The binder covers a largely hydrophobic surface near the N-terminus of its target, made of helices and the loops beside them. That target is the pentacotripeptide-repeat region of a PRORP domain-containing protein from the grasses (Poaceae).

Target sequence: MPTLTPAFALLTVIRHHPLRPSPLPLATPLLGHLLSRRRAREAASVVRWLCRPDSPQRPDSATFAVAVAGLCRLEDPRNALAALREMAMDGIRISAKLRESVRDAMLQDARIEEAWALEAAMKQPDAGKLVELVQKLLEEWED

Starting design: DPSSESDEEFIKAIQMIAKASNSGNRKDFKEVRRYISSLPGISDEIKDKLKEALKFFKELIGDDDDDDFFEDQ

Predicted complex (target, then binder):
């Protein structure tokens, strides 16, 4: 299995490029391929890379949706929620289909109360409750 | 301005890698590799990084040598 080292080396060149080209044309197909190969941790690291403060462009709505849905499908709720928090912090609307994916992933993980609390928070027009709830869950999961 | 021209060439190379990765077409990967090799004003270090990323994407989509092409392509 190839490592991500060459891909991140290129993304790092993009990050420091003086014209500030968008990393999304490279990062989005990378993310999709990693998820299709069931490489959830590496897909999550691509999302984290895009969300760093020095990133020239954060994920767009489609890229976040693919990441969150894919990580849910791969049974990686911790990384899915981390991506969902970033999506919510950017004010990106969370579709009904994506809400169902998050809820179902939490139910599959036997986190019944969390699944329903997250679904209710994702339906609210203001993202503040969702961001707060996800942050609490991620902190509770830290080892 | 040679730095401005090489910036445009670098951005084009990135876009070509992304296009090849989305298509999965062996011909597109070969075209991108040739383009990267011929880039004027781009250091060998940067060309090597572009080629390594191109190889990574080719291997990631299941296209890591010519033997696999004959079944799907």

This 73-residue minibinder meets the target with its first and third helices. Each step mutates the parent, the best design so far, and is judged against it. All structures and outcomes here are computed, and none has been tested experimentally.

## Step 1: I11M

What does I11M do in the binder's first helix?

Result: Predicted affinity increases sharply, and this variant becomes the parent. Methionine lies against the target's loop residues L19 and P21, just as isoleucine does. The contacts leave the gain unexplained, though shedding isoleucine's branch next to the backbone may ease the fit.

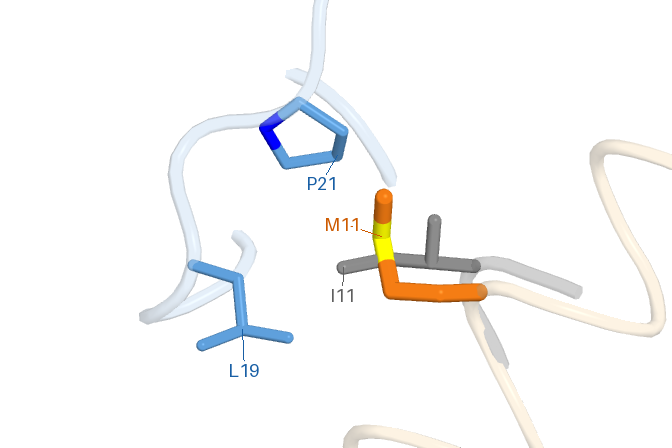
I11M beside target L19 and P21, with the old side chain gray, the new one orange and target residues blue. In every panel, a dashed line is a polar contact in that particular model; the text counts only contacts that most of the models share.

## Step 2: I17V+L60F

How does I17V+L60F fare, with one side chain shrinking and another growing?

Result: The modelled interface deteriorates badly, so the parent stays. Binder V17 still touches target L26, and F60 keeps leucine's contacts with target H33, L34 and R37 while reaching R39. Binder S21, however, loses target P29 and its backbone hydrogen bond to H33. The larger ring may shift the binder, but either mutation could be responsible.

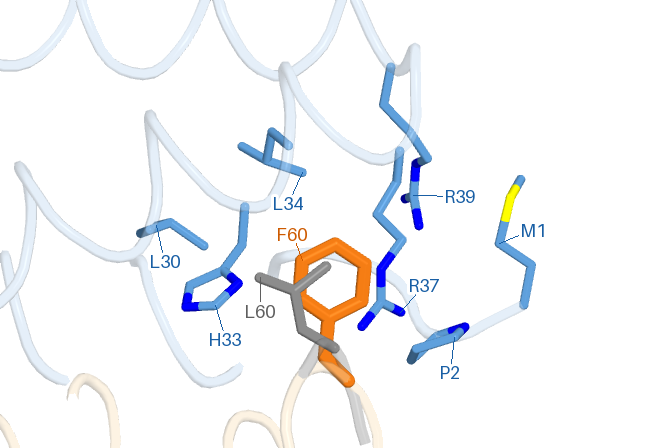
L60F with nearby target residues, including H33, L34, R37 and R39.

## Step 3: I46T

What happens with I46T in the third helix?

Result: It is predicted to be very harmful and is dropped. Binder I46 rests on target V13, whereas the threonine variant has no reliable bound arrangement. A smaller, more polar side chain probably covers that valine poorly.

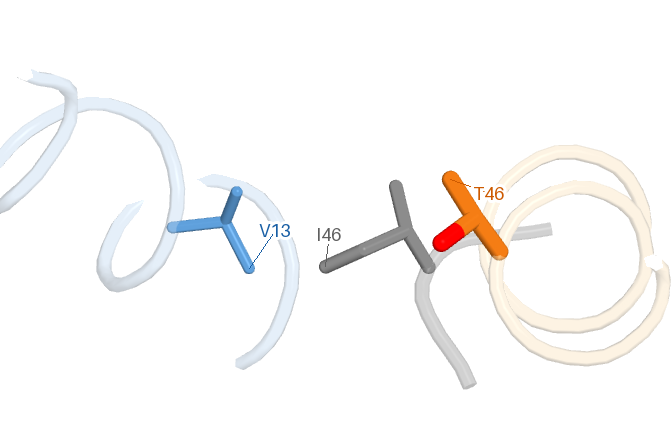
I46T next to target V13.

## Step 4: K49G+L50R

What about changing two neighbours, K49G+L50R?

Result: Predicted affinity falls steeply, and both are discarded. In the parent, K49 only grazes target A9 and V13, while L50 sits against target L10. The variant cannot be placed with confidence. A charge facing leucine and a helix-weakening glycine are both plausible causes.

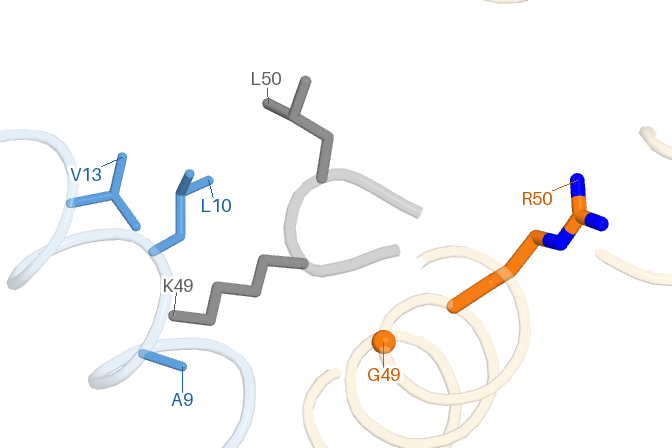
K49G+L50R overlaid on the parent's pose, with target A9, L10 and V13.

## Step 5: I46F+F57Y

How do the aromatic replacements I46F+F57Y turn out?

Result: The pair is predicted to be very harmful and is set aside. The parent's I46 meets target V13, and its F57 meets target L26 and L30, but the variant's position is uncertain. Extra bulk at 46 or a hydroxyl among leucines could be to blame.

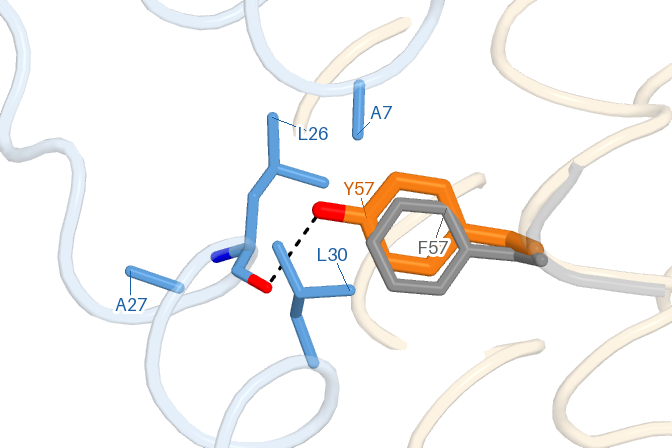
F57Y with target A7, L26, A27 and L30.

## Step 6: D7R+L60K

What comes of adding positive charge with D7R+L60K?

Result: The modelled interface deteriorates severely, and the parent stands. Binder D7 lies against target H17 and L19, while L60 contacts H33 and L34 and makes a backbone hydrogen bond to R37. No dependable pose emerges for the variant. Lysine may be unwelcome near the target's R37, though the charge reversal at 7 could matter as much.

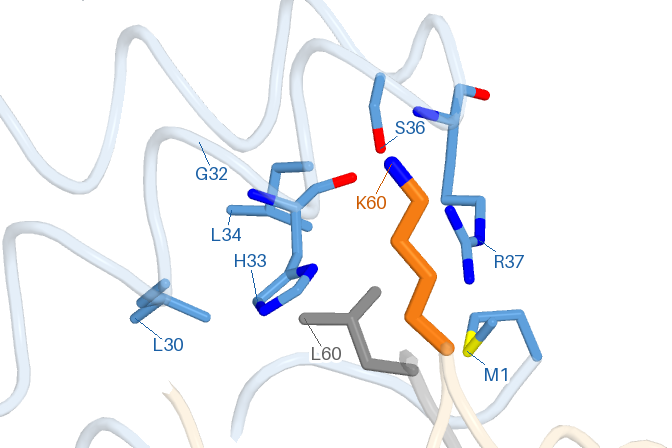
L60K overlaid on the parent's pose, near target H33, L34 and R37.

## Step 7: D1S+P40K

What do the binder loop mutations D1S+P40K bring?

Result: Predicted affinity increases, and both are carried forward. Neither position touches the target consistently, before or after, so contacts offer no explanation. An indirect effect on the binder's charge or shape is possible.

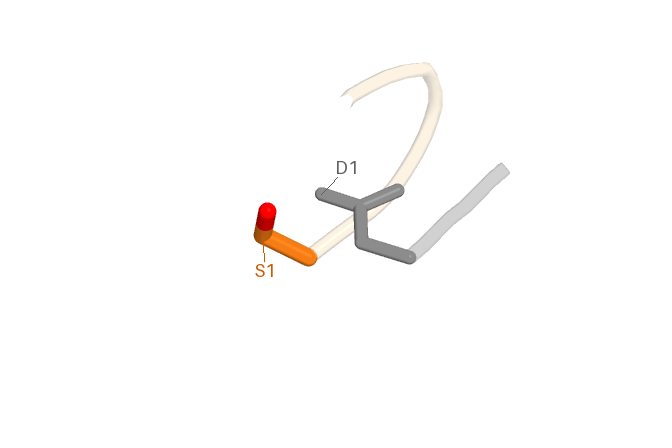
D1S with the old binder overlaid on the new pose, and no target residue near enough to draw.

## Step 8: I17D+F56Y

How does the more polar pair I17D+F56Y do?

Result: It is predicted to be strongly harmful and is not kept. The parent's I17 leans on target L26, and its F56 nestles among target P2, L4, P6, A7 and L30. The variant has no trustworthy placement. Both sites are nonpolar, so burying either the carboxylate or the hydroxyl could be costly.

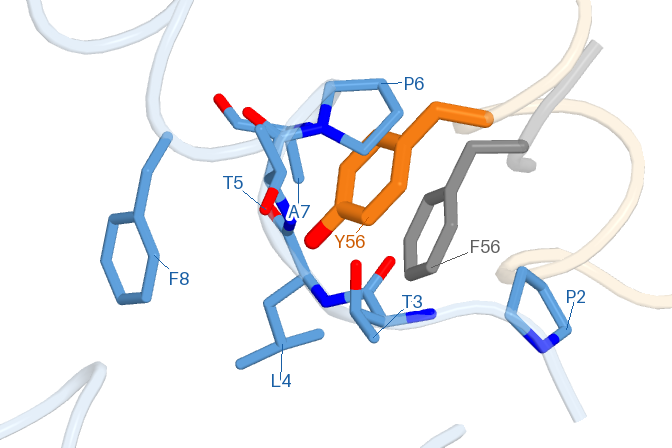
F56Y overlaid on the parent's pose, with target residues P2 through F8.

## Step 9: I14L+F56A

What is the effect of I14L+F56A?

Result: Predicted affinity drops a long way, leaving the parent in place. Binder L14 keeps target L10 and I14 but trades L26 for P21. Alanine at 56 retains only P6 from the ring's broad patch. Binder F57 and E59 pick up target A7 and P2 respectively, apparently too little to compensate.

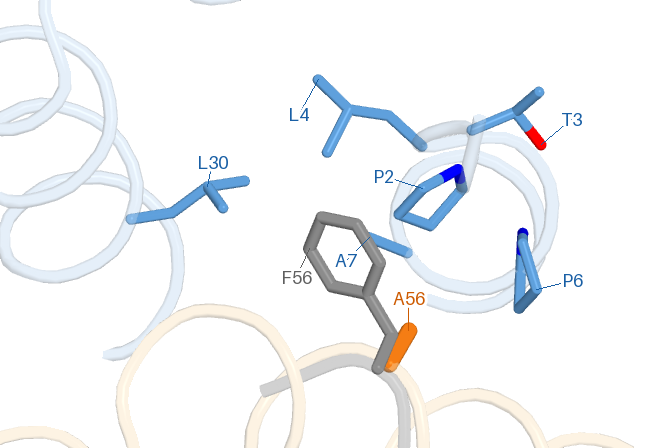
F56A among target P2, T3, L4, P6, A7 and L30.

## Step 10: S21L+I61V

Where does S21L+I61V take the design?

Result: The modelled interface improves, making this the new parent. Binder L21 keeps serine's contact with target P29 and the backbone hydrogen bond to H33, and adds packing against L30 and H33. V61 preserves isoleucine's contacts with target H33 and R37. Nearby, binder F57 gains target A7 while F56 loses L30. The added hydrophobic coverage is a plausible cause, though neither mutation is tested alone.

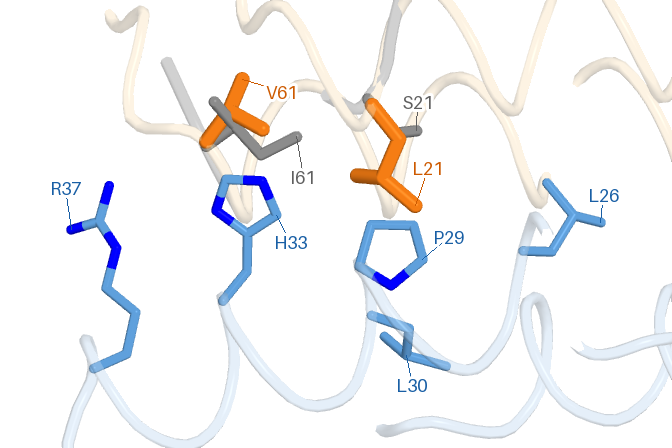
S21L+I61V with target L26, P29, L30, H33 and R37.

## Step 11: S3R

What does S3R do near the binder's N-terminus?

Result: It is predicted to be harmless but no better, so the parent stays. Serine has no lasting contact, while arginine reaches target L19. That extra touch at the edge seems to be worth little.

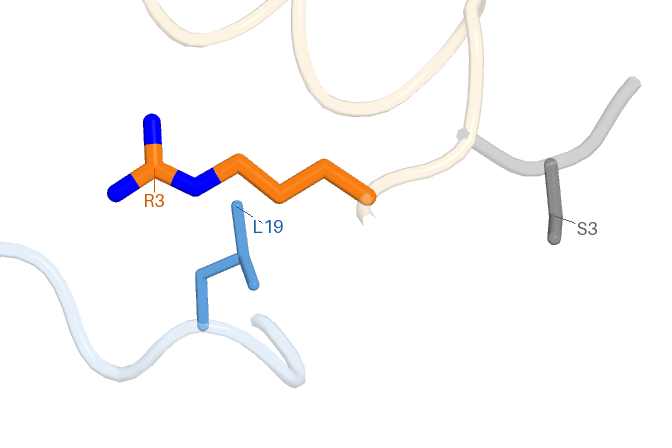
S3R near target L19, with the old binder overlaid on the new pose.

## Step 12: I14L

How does I14L behave on its own?

Result: Predicted affinity is essentially unchanged, and the parent is retained. Leucine again holds target L10 and I14 and swaps L26 for P21, while binder L21 picks up L26. This points to F56A as the main problem in step 9, although the parent has changed since then.

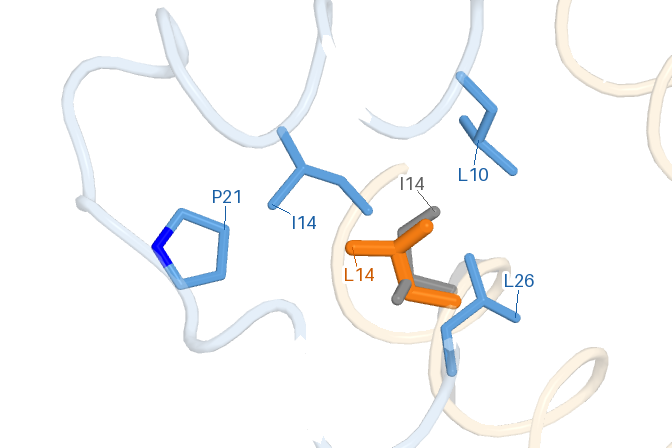
I14L among target L10, I14, P21 and L26.

## Step 13: S3R+E52R

What about the arginine pair S3R+E52R?

Result: The modelled interface holds about level, and neither is adopted. Binder R3 again reaches target L19. Position 52 only brushes target P6 with either charge, which may explain its tolerance.

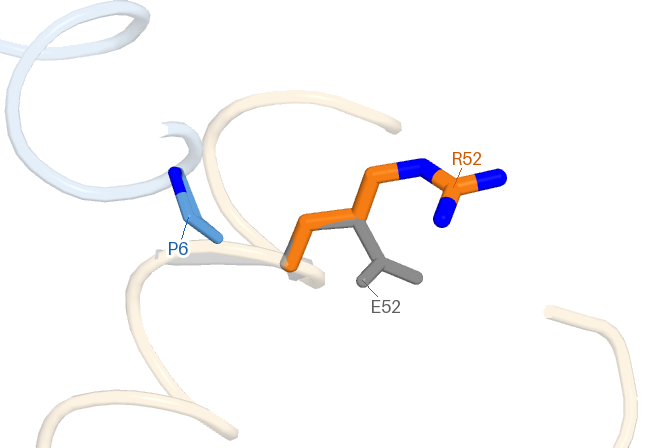
E52R near target P6.

## Step 14: A53L

What follows from enlarging a side chain with A53L?

Result: Predicted affinity decreases sharply, so alanine stays. Binder A53 touches target L10, and leucine extends to P6 and A7 as well. Binder F56 loses those very residues, suggesting that leucine crowds the ring out of its place.

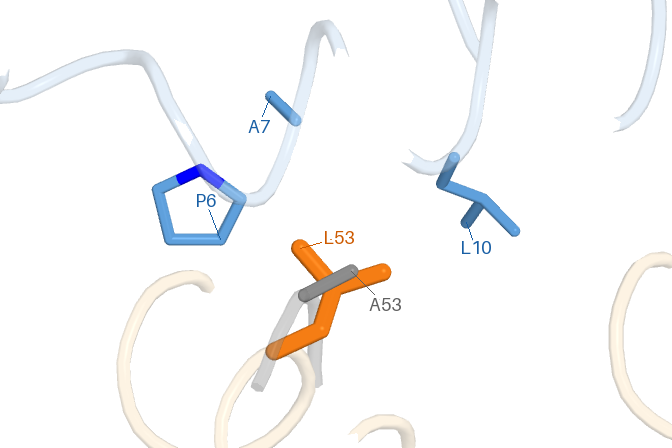
A53L with target P6, A7 and L10.

## Step 15: M11L+E59L

How does the leucine pair M11L+E59L compare?

Result: It is predicted to be harmless, with no clear gain, and the parent remains. Binder L11 matches methionine's contacts with target L19 and P21. L59 settles against target P2, where glutamate only skims P2 and R37, but binder L60 loses target L34.

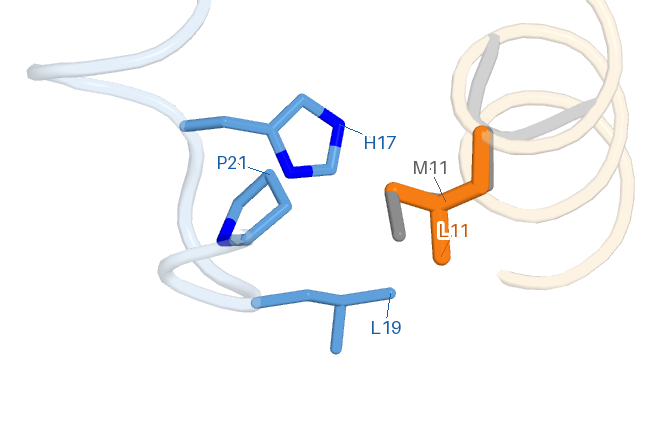
M11L beside target H17, L19 and P21.

## Step 16: M11L+R26A

What does M11L+R26A do?

Result: Predicted affinity stays about the same, and the parent is kept. Binder L11 again covers target L19 and P21, while binder position 26, in the second helix, has no steady contact as either residue. Leucine appears to be a fair substitute for methionine.

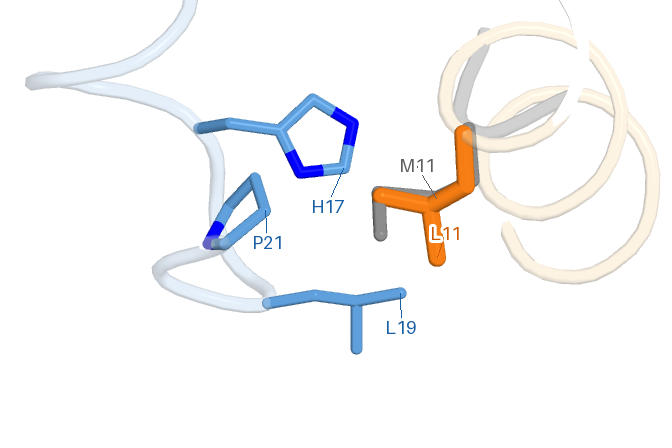
M11L with target H17, L19 and P21.

## What this target wants

The best design comes from step 10 and carries D1S+I11M+S21L+P40K+I61V. Its predicted affinity is far above that of the start, and its interface is modelled with confidence.

Final design: SPSSESDEEFMKAIQMIAKALNSGNRKDFKEVRRYISSLKGISDEIKDKLKEALKFFKELVGDDDDDDFFEDQ

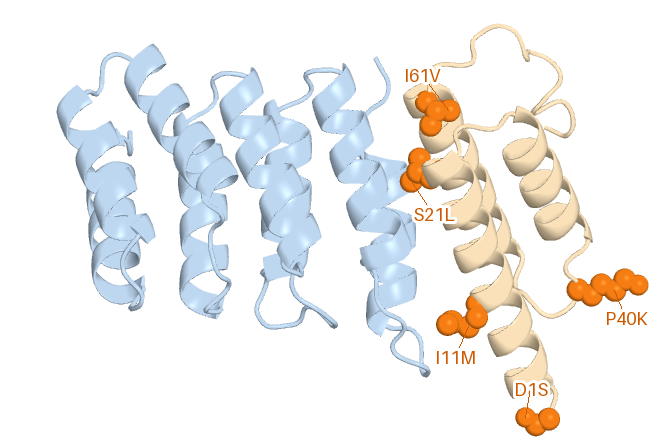
The final complex, with the target pale blue, the binder pale orange and side chains that differ from the start as orange spheres.

The predictions favor closely fitted hydrophobic side chains. On the binder's first helix, that means methionine or leucine at 11 against target L19 and P21, and isoleucine or leucine at 14 against target L10 and I14. Leucine at 21 probably helps by covering target P29, L30 and H33. The best design also keeps I17 on target L26, along with D7 and the unvaried F10 at target H17.

On the third helix, the predictions favor isoleucine at 46 over target V13, and a small alanine at 53 that leaves room for F56 against the target's N-terminal residues. Binder L50 and F57 cover target L10 and L30, while L60 and V61 meet H33 and form backbone hydrogen bonds to R37.

Avoid threonine at 46, added bulk at 53 and, most likely, removing the ring at 56. Polar or charged replacements at 17, 50, 56, 57 and 60 also look risky, as does reversing the charge at 7, although that evidence comes from paired mutations. Binder positions 3, 26, 52 and 59 appear tolerant, but the changes tried there bring no predicted gain.